An arginine sits on a loop of our target, just before a strand that alternates greasy and acidic side chains, with a helix lying alongside. The target is a bacterial polymerase beta nucleotidyltransferase domain-containing protein, and the binder is a nanobody, numbered sequentially rather than by an antibody scheme.

Here is the target: MNGELKPEYRRRIIEILTANPKVERVVLFGSRARGEARPASDVDLALYGKDLTLADLARFQAELEETDIPQRIDLILADAIDNLSLRNQIETEGIEWFRRRREEAVP

And here is the starting nanobody: EVQLQASGGGLVQPGGSLRLSCAASGISISAYIMSWYRQAPGKQREVVATITKYGVKMYQDSVEGRFTISRDMAKNTVYLQMNSLKPEDTAVYFCNAFLLSANSENYWGQGTQVTVSS

Here is the predicted structure of the unmutated complex.
């Protein structure tokens, strides 16, 4: 499920985020993941990747700012979530938009 | 009009502590991604700490464990508690409020100088 966001917006978001190989998973959460979204609802995304940094997140925000996607986009580094309730919400209600396939190790 | 008023900077010895404050008016901080940035002379401005609308706190690696971002919704104020300060933390610190969209909102406060003397 895509949380009823236009497919072209989702594809563009995924393209920007996953161009960085540190991104292992992208999970939609919040009202769109629960099926409670309105057209103007935020796009709440949790980013997974052990090597992702706050600087990486700032770079994603700058790239996304250049798009014409009208919804507000909120990015969170999943490893930074210390609130158990939020973590469980994402694990139980989240919709996985992307999971990087495991490749053979490159020496 | 949106204003972010940063304060709390000063001169401190290595190992010391400071608490920065960013009082916001014209917006509710609960709706924004709130960040502290810093800029040392001759360097690019860099993000130091961020708190999301969900209260998730994220830090630059060099300050994690030493700095704490927090917010007080009743005072509409964001804080940066800086402990175990090092000379490399010397910079002008800026508060930022950000909303990412097609008509993004990006507000900056005046800087406050933090100097950690050797």
């Amino acid at each position: 499920m895509n949380g009823e966001l236009k497919p072209e917006y989702r594809r563009r978001i995924i393209e920007i985020l996953t161009a960085n190989p540190k991104v292992e998973r992208v999970v939609l959460f919040g009202s769109r993941a629960r099926g409670e979204a309105r057209p103007a609802s935020d796009v709440d995304l949790a980013l997974y990747g052990k090597d992702l940094t706050l600087a990486d997140l700032a770079r994603f925000q700058a790239e996304l700012e250049e798009t014409d996607i009208p919804q507000r986009i909120d990015l969170i580094l999943a490893d930074a979530i210390d609130n158990l309730s939020l973590r469980n919400q994402i694990e139980t209600e989240g919709i996985e938009w992307f999971r990087r396939r495991r490749e053979e190790a490159v020496p | 009009e949106v204003q972010l008023q940063a304060s709390g900077g000063g001169l401190v010895q290595p190992g010391g502590s400071l608490r920065l404050s960013c009082a916001a008016s014209g917006i509710s901080i609960s709706a924004y991604i709130m960040s502290w940035y810093r800029q040392a002379p001759g360097k690019q401005r860099e993000v130091v700490a961020t708190i999301t609308k969900y209260g998730v706190k994220m830090y630059q690696d060099s300050v994690e464990g030493r700095f704490t971002i927090s917010r007080d919704m009743a005072k509409n104020t964001v804080y940066l508690q800086m402990n175990s300060l090092k000379p490399e933390d010397t910079a002008v610190y800026f508060c930022n409020a950000f909303l990412l969209s097609a008509n993004s909102e990006n507000y900056w406060g005046q800087g406050t100088q933090v100097t950690v003397s050797s």

Every structure and effect on binding here is a computed, presumably sensible guess, and none is a measurement.

That arginine is the target's Arg72, touched by Leu99 and Ser101 of the binder's CDR3. Between them, Leu100 rests against the target's helix and makes a backbone hydrogen bond to its Ile73. In CDR2, Lys53 and Tyr54 meet the target's aspartates, while Thr52, Val56 and Met58 gather around its Ile76.

We begin in CDR3 with Ala102→Gly, which is predicted to boost binding. Glycine gives up alanine's contact with target Asp68, keeps the backbone hydrogen bond to Ile69 and adds one to Pro70, although binder Ser104 loses its hydrogen bond to target Glu65. A more flexible backbone probably lets the two loops fit together. This becomes the running best.

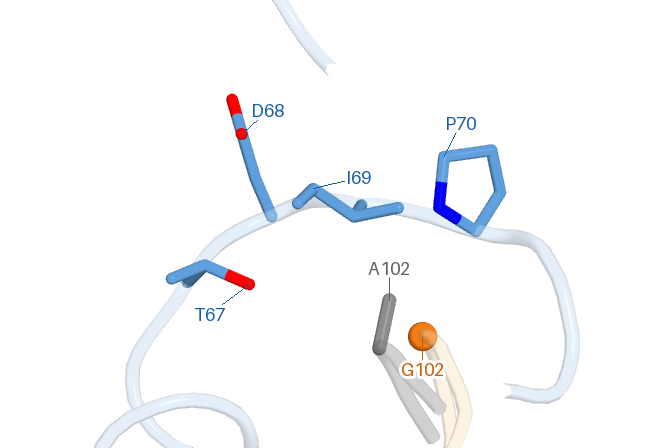
Ala102→Gly beside target Asp68, Ile69 and Pro70, with the old side chain gray, the new one orange and target residues blue. These views use one predicted model apiece and draw its polar contacts as dashes; the text counts only contacts that most of the models share.

Next comes Ser104→Thr, and it is predicted to diminish binding. Either side chain touches target Glu65, but binder Phe98 now loses its contact with that glutamate. The added methyl group may shift CDR3 against the helix. We keep serine.

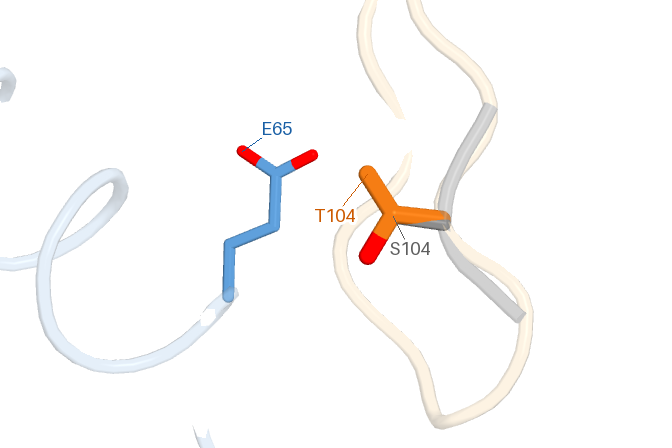
Ser104→Thr next to target Glu65.

In CDR2, Tyr54→Phe is predicted to leave binding about the same. The ring still lies against target Phe29 and Asp44, while the hydrogen bond to Asp44 and the contact with Leu86 disappear. That suggests the hydroxyl is dispensable, but with nothing gained, tyrosine stays.

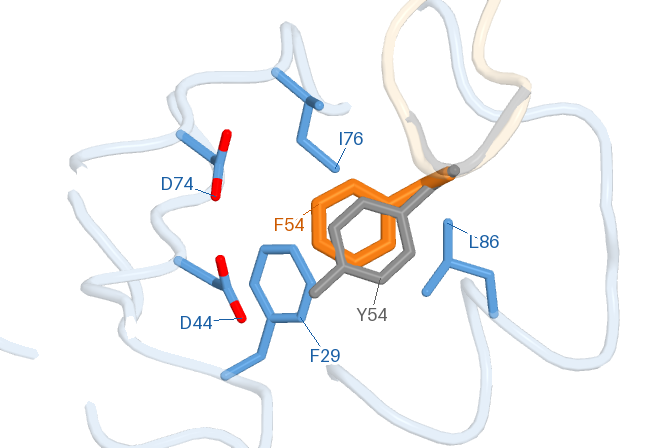
Tyr54→Phe among target Phe29, Asp44 and Leu86.

Together, Leu99→Gln, Leu100→Ile and Ser104→Thr are predicted to diminish binding sharply. Gln99 adds a hydrogen bond to target Arg72, and Thr104 still touches target Glu65, but Ile100 no longer reaches that glutamate. Branching next to the backbone may fit poorly here, though the threonine is already unfavorable alone and we cannot divide the blame. None is kept.

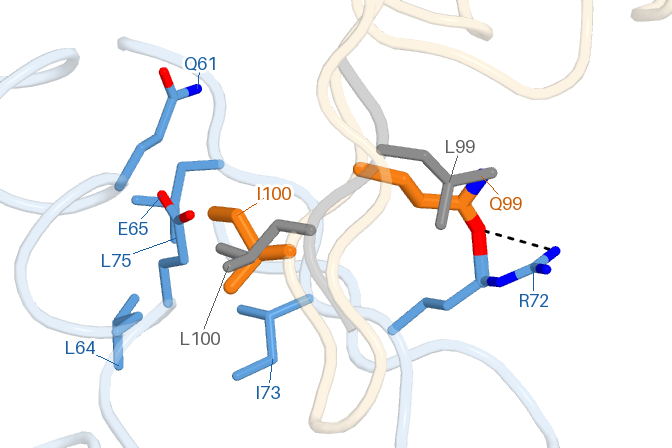
Leu100→Ile and Leu99→Gln with target Gln61, Glu65, Arg72 and Ile73.

The following step combines Tyr54→Thr, Leu99→Val and Leu100→Pro, and predicted binding is again greatly diminished. Threonine loses the ring's contacts with target Phe29, Asp44 and Leu86. Valine stays against target Arg72, but proline lets go of Glu65, and binder Gly102 loses its bond to target Pro70. Both loops seem to suffer, and the running best stands.

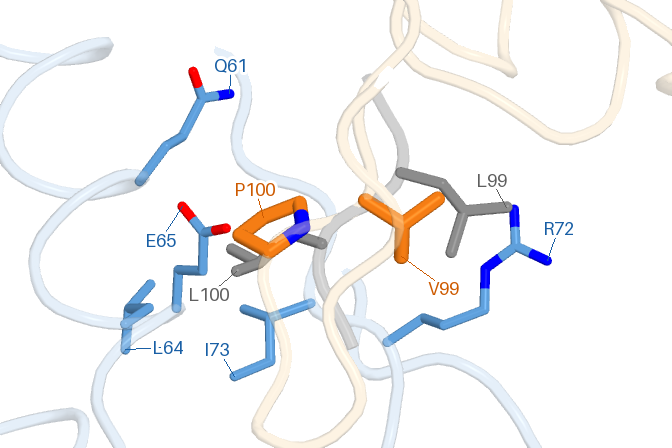
Leu100→Pro and Leu99→Val facing target Leu64, Glu65, Arg72 and Ile73.

What about Phe98→His in CDR3? It is predicted to diminish binding. Phenylalanine leans on Gln61 and Glu65 of the target's helix, whereas histidine only grazes them. Binder Ser104 regains its hydrogen bond to Glu65, but Gly102 loses its bond to target Pro70. A more polar ring may cover this surface less well, and we drop it.

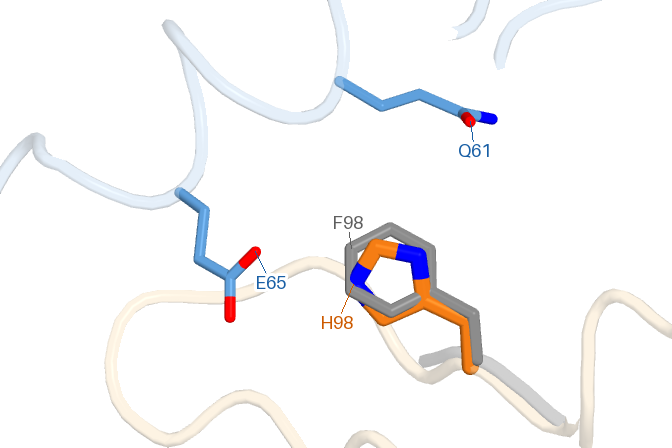
Phe98→His near target Gln61 and Glu65.

Back in CDR2, the swap Met58→Val is predicted to diminish binding. Methionine stretches across target Leu57, Ile76 and Leu77. Valine keeps only Leu77 of these and picks up target Leu54, which binder Thr50 stops touching. This hydrophobic patch appears to need a longer reach, so methionine remains.

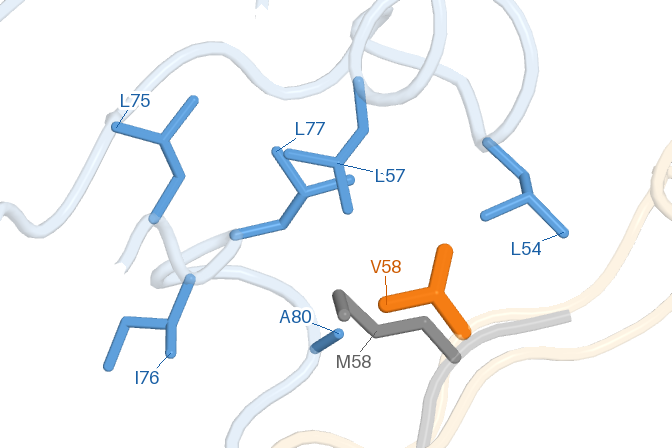
Met58→Val amid target Leu54, Leu57, Ile76 and Leu77.

With Thr50→Phe, Leu99→Phe and Ser101→Ala, predicted binding diminishes steeply. Phe50 in CDR2 spreads from target Leu54 to Leu57, Ala58 and Gln61. Phe99 still meets target Arg72, while Ala101 scarcely brushes it. More contact need not mean a better fit, and the new rings may crowd the interface, though no swap is isolated. All three are discarded.

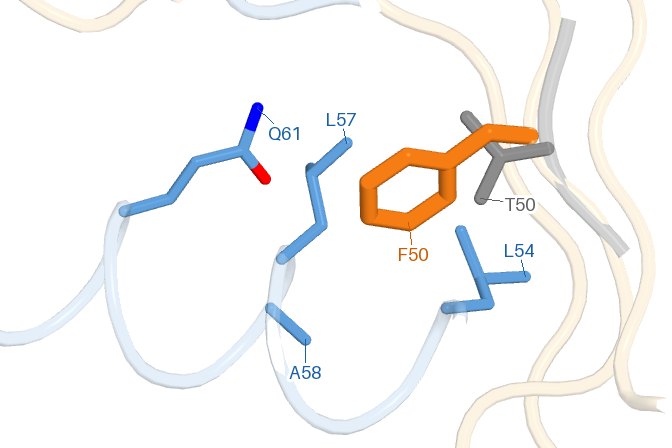
Thr50→Phe against target Leu54, Leu57, Ala58 and Gln61.

Now take Lys53→Leu, Val56→Gln and Tyr59→Phe, all in CDR2. They are predicted to diminish binding severely. No reliable arrangement of the complex emerges, so we can read only the old contacts. Lys53 forms salt bridges with target Asp42, Asp44 and Asp74, Val56 covers target Ile76, Ala80 and Ile81, and Tyr59 is peripheral. Removing the charge and putting a polar group on a greasy patch are both plausible costs. We keep the originals.

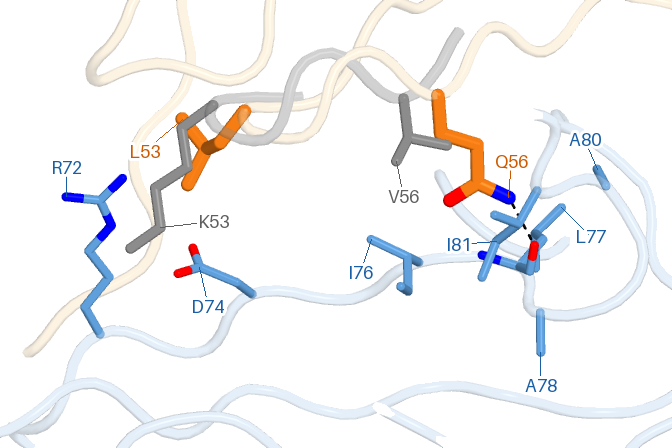
Val56→Gln and Lys53→Leu with target Asp74, Ile76, Ala80 and Ile81.

On its own, Ser101→Tyr is predicted to diminish binding greatly. Tyrosine keeps serine's contact with target Arg72 and adds Gln71, while binder Met58 gains target Ala80. The contacts do not explain the loss; perhaps this stretch of CDR3 tolerates bulk poorly. The swap is set aside.

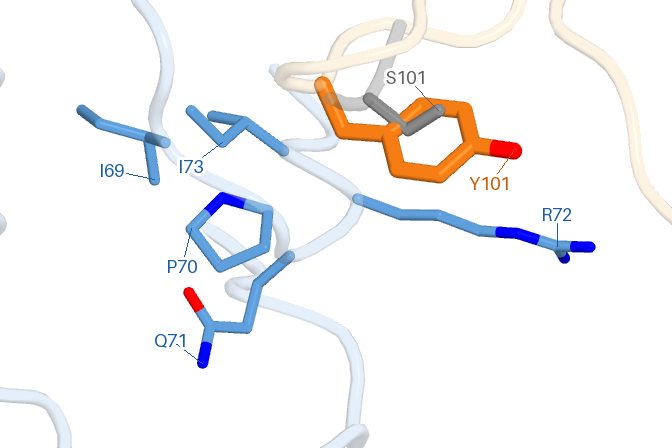
Ser101→Tyr along target Pro70, Gln71 and Arg72.

For Tyr54→Asn, Ser101→Arg and Ser104→Gly, the prediction is much diminished binding. The binder cannot be placed with confidence, so its new contacts are unknown. The swaps remove the ring from target Phe29, put a long positive side chain where serine meets target Arg72, and strip the side chain beside target Glu65. Any of these could hurt, and none carries forward.

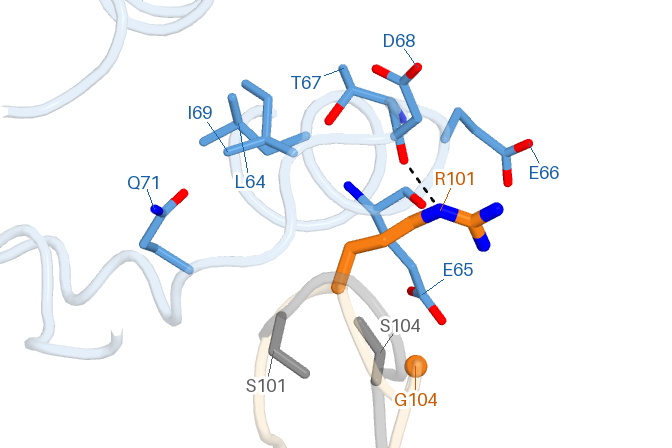
Ser101→Arg and Ser104→Gly with target Glu65, Asp68 and Gln71.

Pairing Tyr54→Arg with Gly102→Leu is also predicted to diminish binding heavily, again without a trustworthy placement. Arginine may be a poor substitute for the ring on target Phe29 and Asp44, or leucine may hinder the backbone shape that bonds to target Ile69 and Pro70. The running best is unchanged.

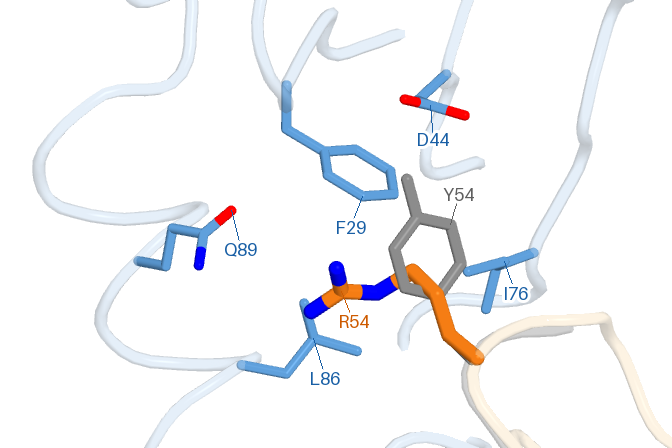
Tyr54→Arg, laid onto the earlier design's pose, near target Phe29, Asp44 and Leu86.

Then we have Phe98→Leu with Ser101→Gly, a step predicted to boost binding. Leu98 holds target Gln61 and releases Glu65, which gains a hydrogen bond from binder Asn106. Gly101 trades serine's contact with target Arg72 for a hydrogen bond from its own backbone. Binder Tyr54 gains target Asp74 and Met58 gains Ala80, though Gly102 loses its bond to Pro70. A slimmer, more pliable CDR3 may seat the whole binder better. The two swaps share the credit and enter the running best.

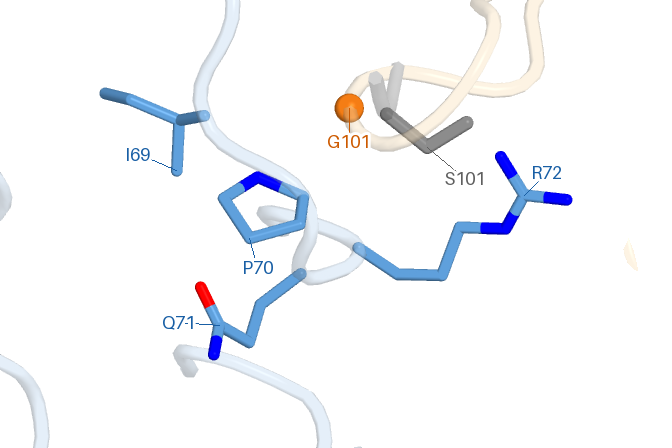
Ser101→Gly beside target Pro70, Gln71 and Arg72.

From there, Tyr54→Lys and Asn106→Phe are predicted to diminish binding. Lysine still touches target Phe29 and turns the hydrogen bond with Asp44 into a salt bridge, but loses Asp74. Phenylalanine forfeits the hydrogen bond to target Glu65 and hardly reaches it. The new charge pair apparently cannot cover these losses, and we keep neither swap.

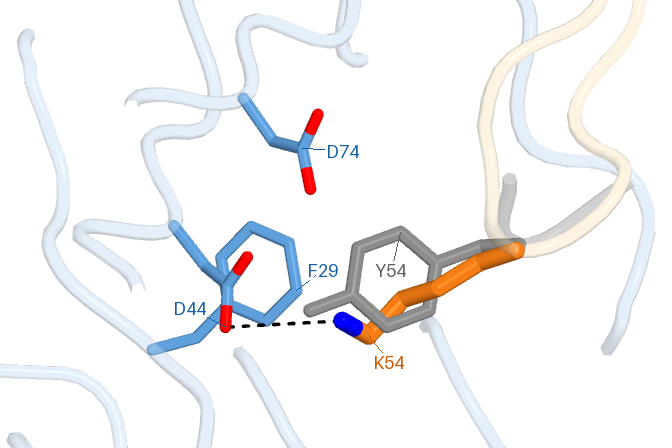
Tyr54→Lys with target Phe29, Asp44 and Asp74.

The trio Tyr59→Gln, Leu98→Ile and Ser104→Gln is predicted to diminish binding by a wide margin. Position 59 stays at the fringe, Ile98 loses target Gln61, and Gln104 adds a hydrogen bond to the backbone of target Glu65. Binder Tyr54 trades target Asp74 for Ile76 and Leu86, and Gly102 recovers its bond to Pro70. Losing Gln61 may matter, but the contacts do not account for so large a drop. All three are dropped.

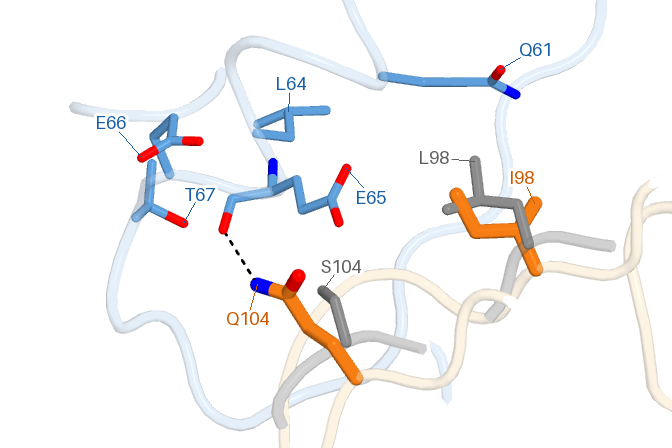
Ser104→Gln and Leu98→Ile along target Gln61, Leu64 and Glu65.

With Ile33→Thr, Tyr54→Phe and Asn103→Asp, the prediction is a boost to binding. Thr33 in CDR1 remains marginal, like the isoleucine before it. Phe54 gives up the hydrogen bond to target Asp44 and adds contact with Ile76. Where asparagine only skims target Arg72, Asp103 bonds to it through its backbone, and binder Glu105 gains a salt bridge to it. Since Tyr54→Phe alone is neutral in the earlier design, the network around Arg72 is a tempting explanation, but nothing isolates it. All three are kept.

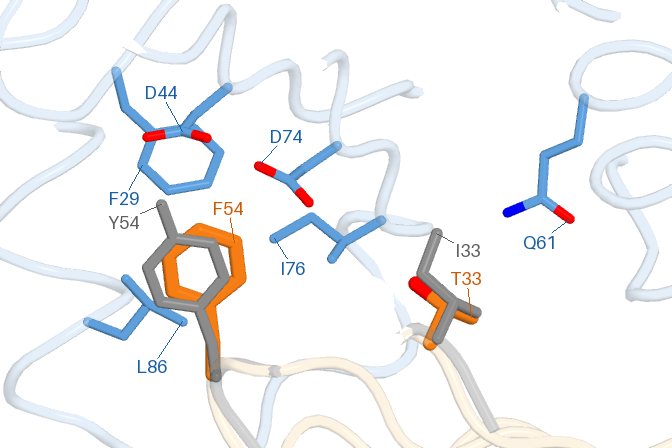
Tyr54→Phe and Ile33→Thr with target Phe29, Asp44, Gln61 and Ile76.

That gives us the best design overall, predicted to bind far better than the start. It carries Ile33→Thr, Tyr54→Phe, Phe98→Leu, Ser101→Gly, Ala102→Gly and Asn103→Asp.

Here is its sequence: EVQLQASGGGLVQPGGSLRLSCAASGISISAYTMSWYRQAPGKQREVVATITKFGVKMYQDSVEGRFTISRDMAKNTVYLQMNSLKPEDTAVYFCNALLLGGDSENYWGQGTQVTVSS

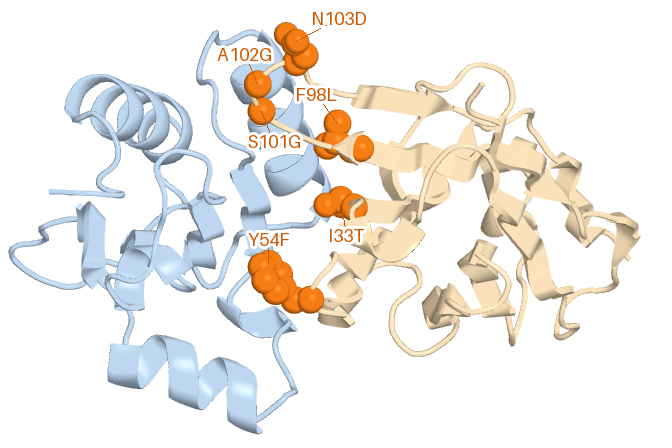
The whole final complex, with the target pale blue, the binder pale orange and side chains that differ from the start as orange spheres.

So what does this target want? In the binder's CDR2, the predictions favor an aromatic ring at 54 against target Phe29, hydroxyl optional, and a long hydrophobic side chain at 58. They also support keeping Lys53 by the aspartates and Val56 on the greasy patch, though these two are only changed together.

In CDR3, they favor leucine or phenylalanine at 98 and leucine at 100 against the helix, then glycines at 101 and 102, whose backbones bond to the target's loop. Beyond these, the favored design has Asp103 and Glu105 around target Arg72, and small polar Ser104 and Asn106 at target Glu65.

The predictions discourage histidine at 98, bulk at 101, and valine at 58 or threonine at 104. With less certainty, because the swaps come in groups, they also discourage bulk at 50 or 102, losing the ring at 54, isoleucine at 98 or 100, and proline at 100. Above all, they seem to reward a CDR3 that can follow the target's surface over one that simply brings larger side chains.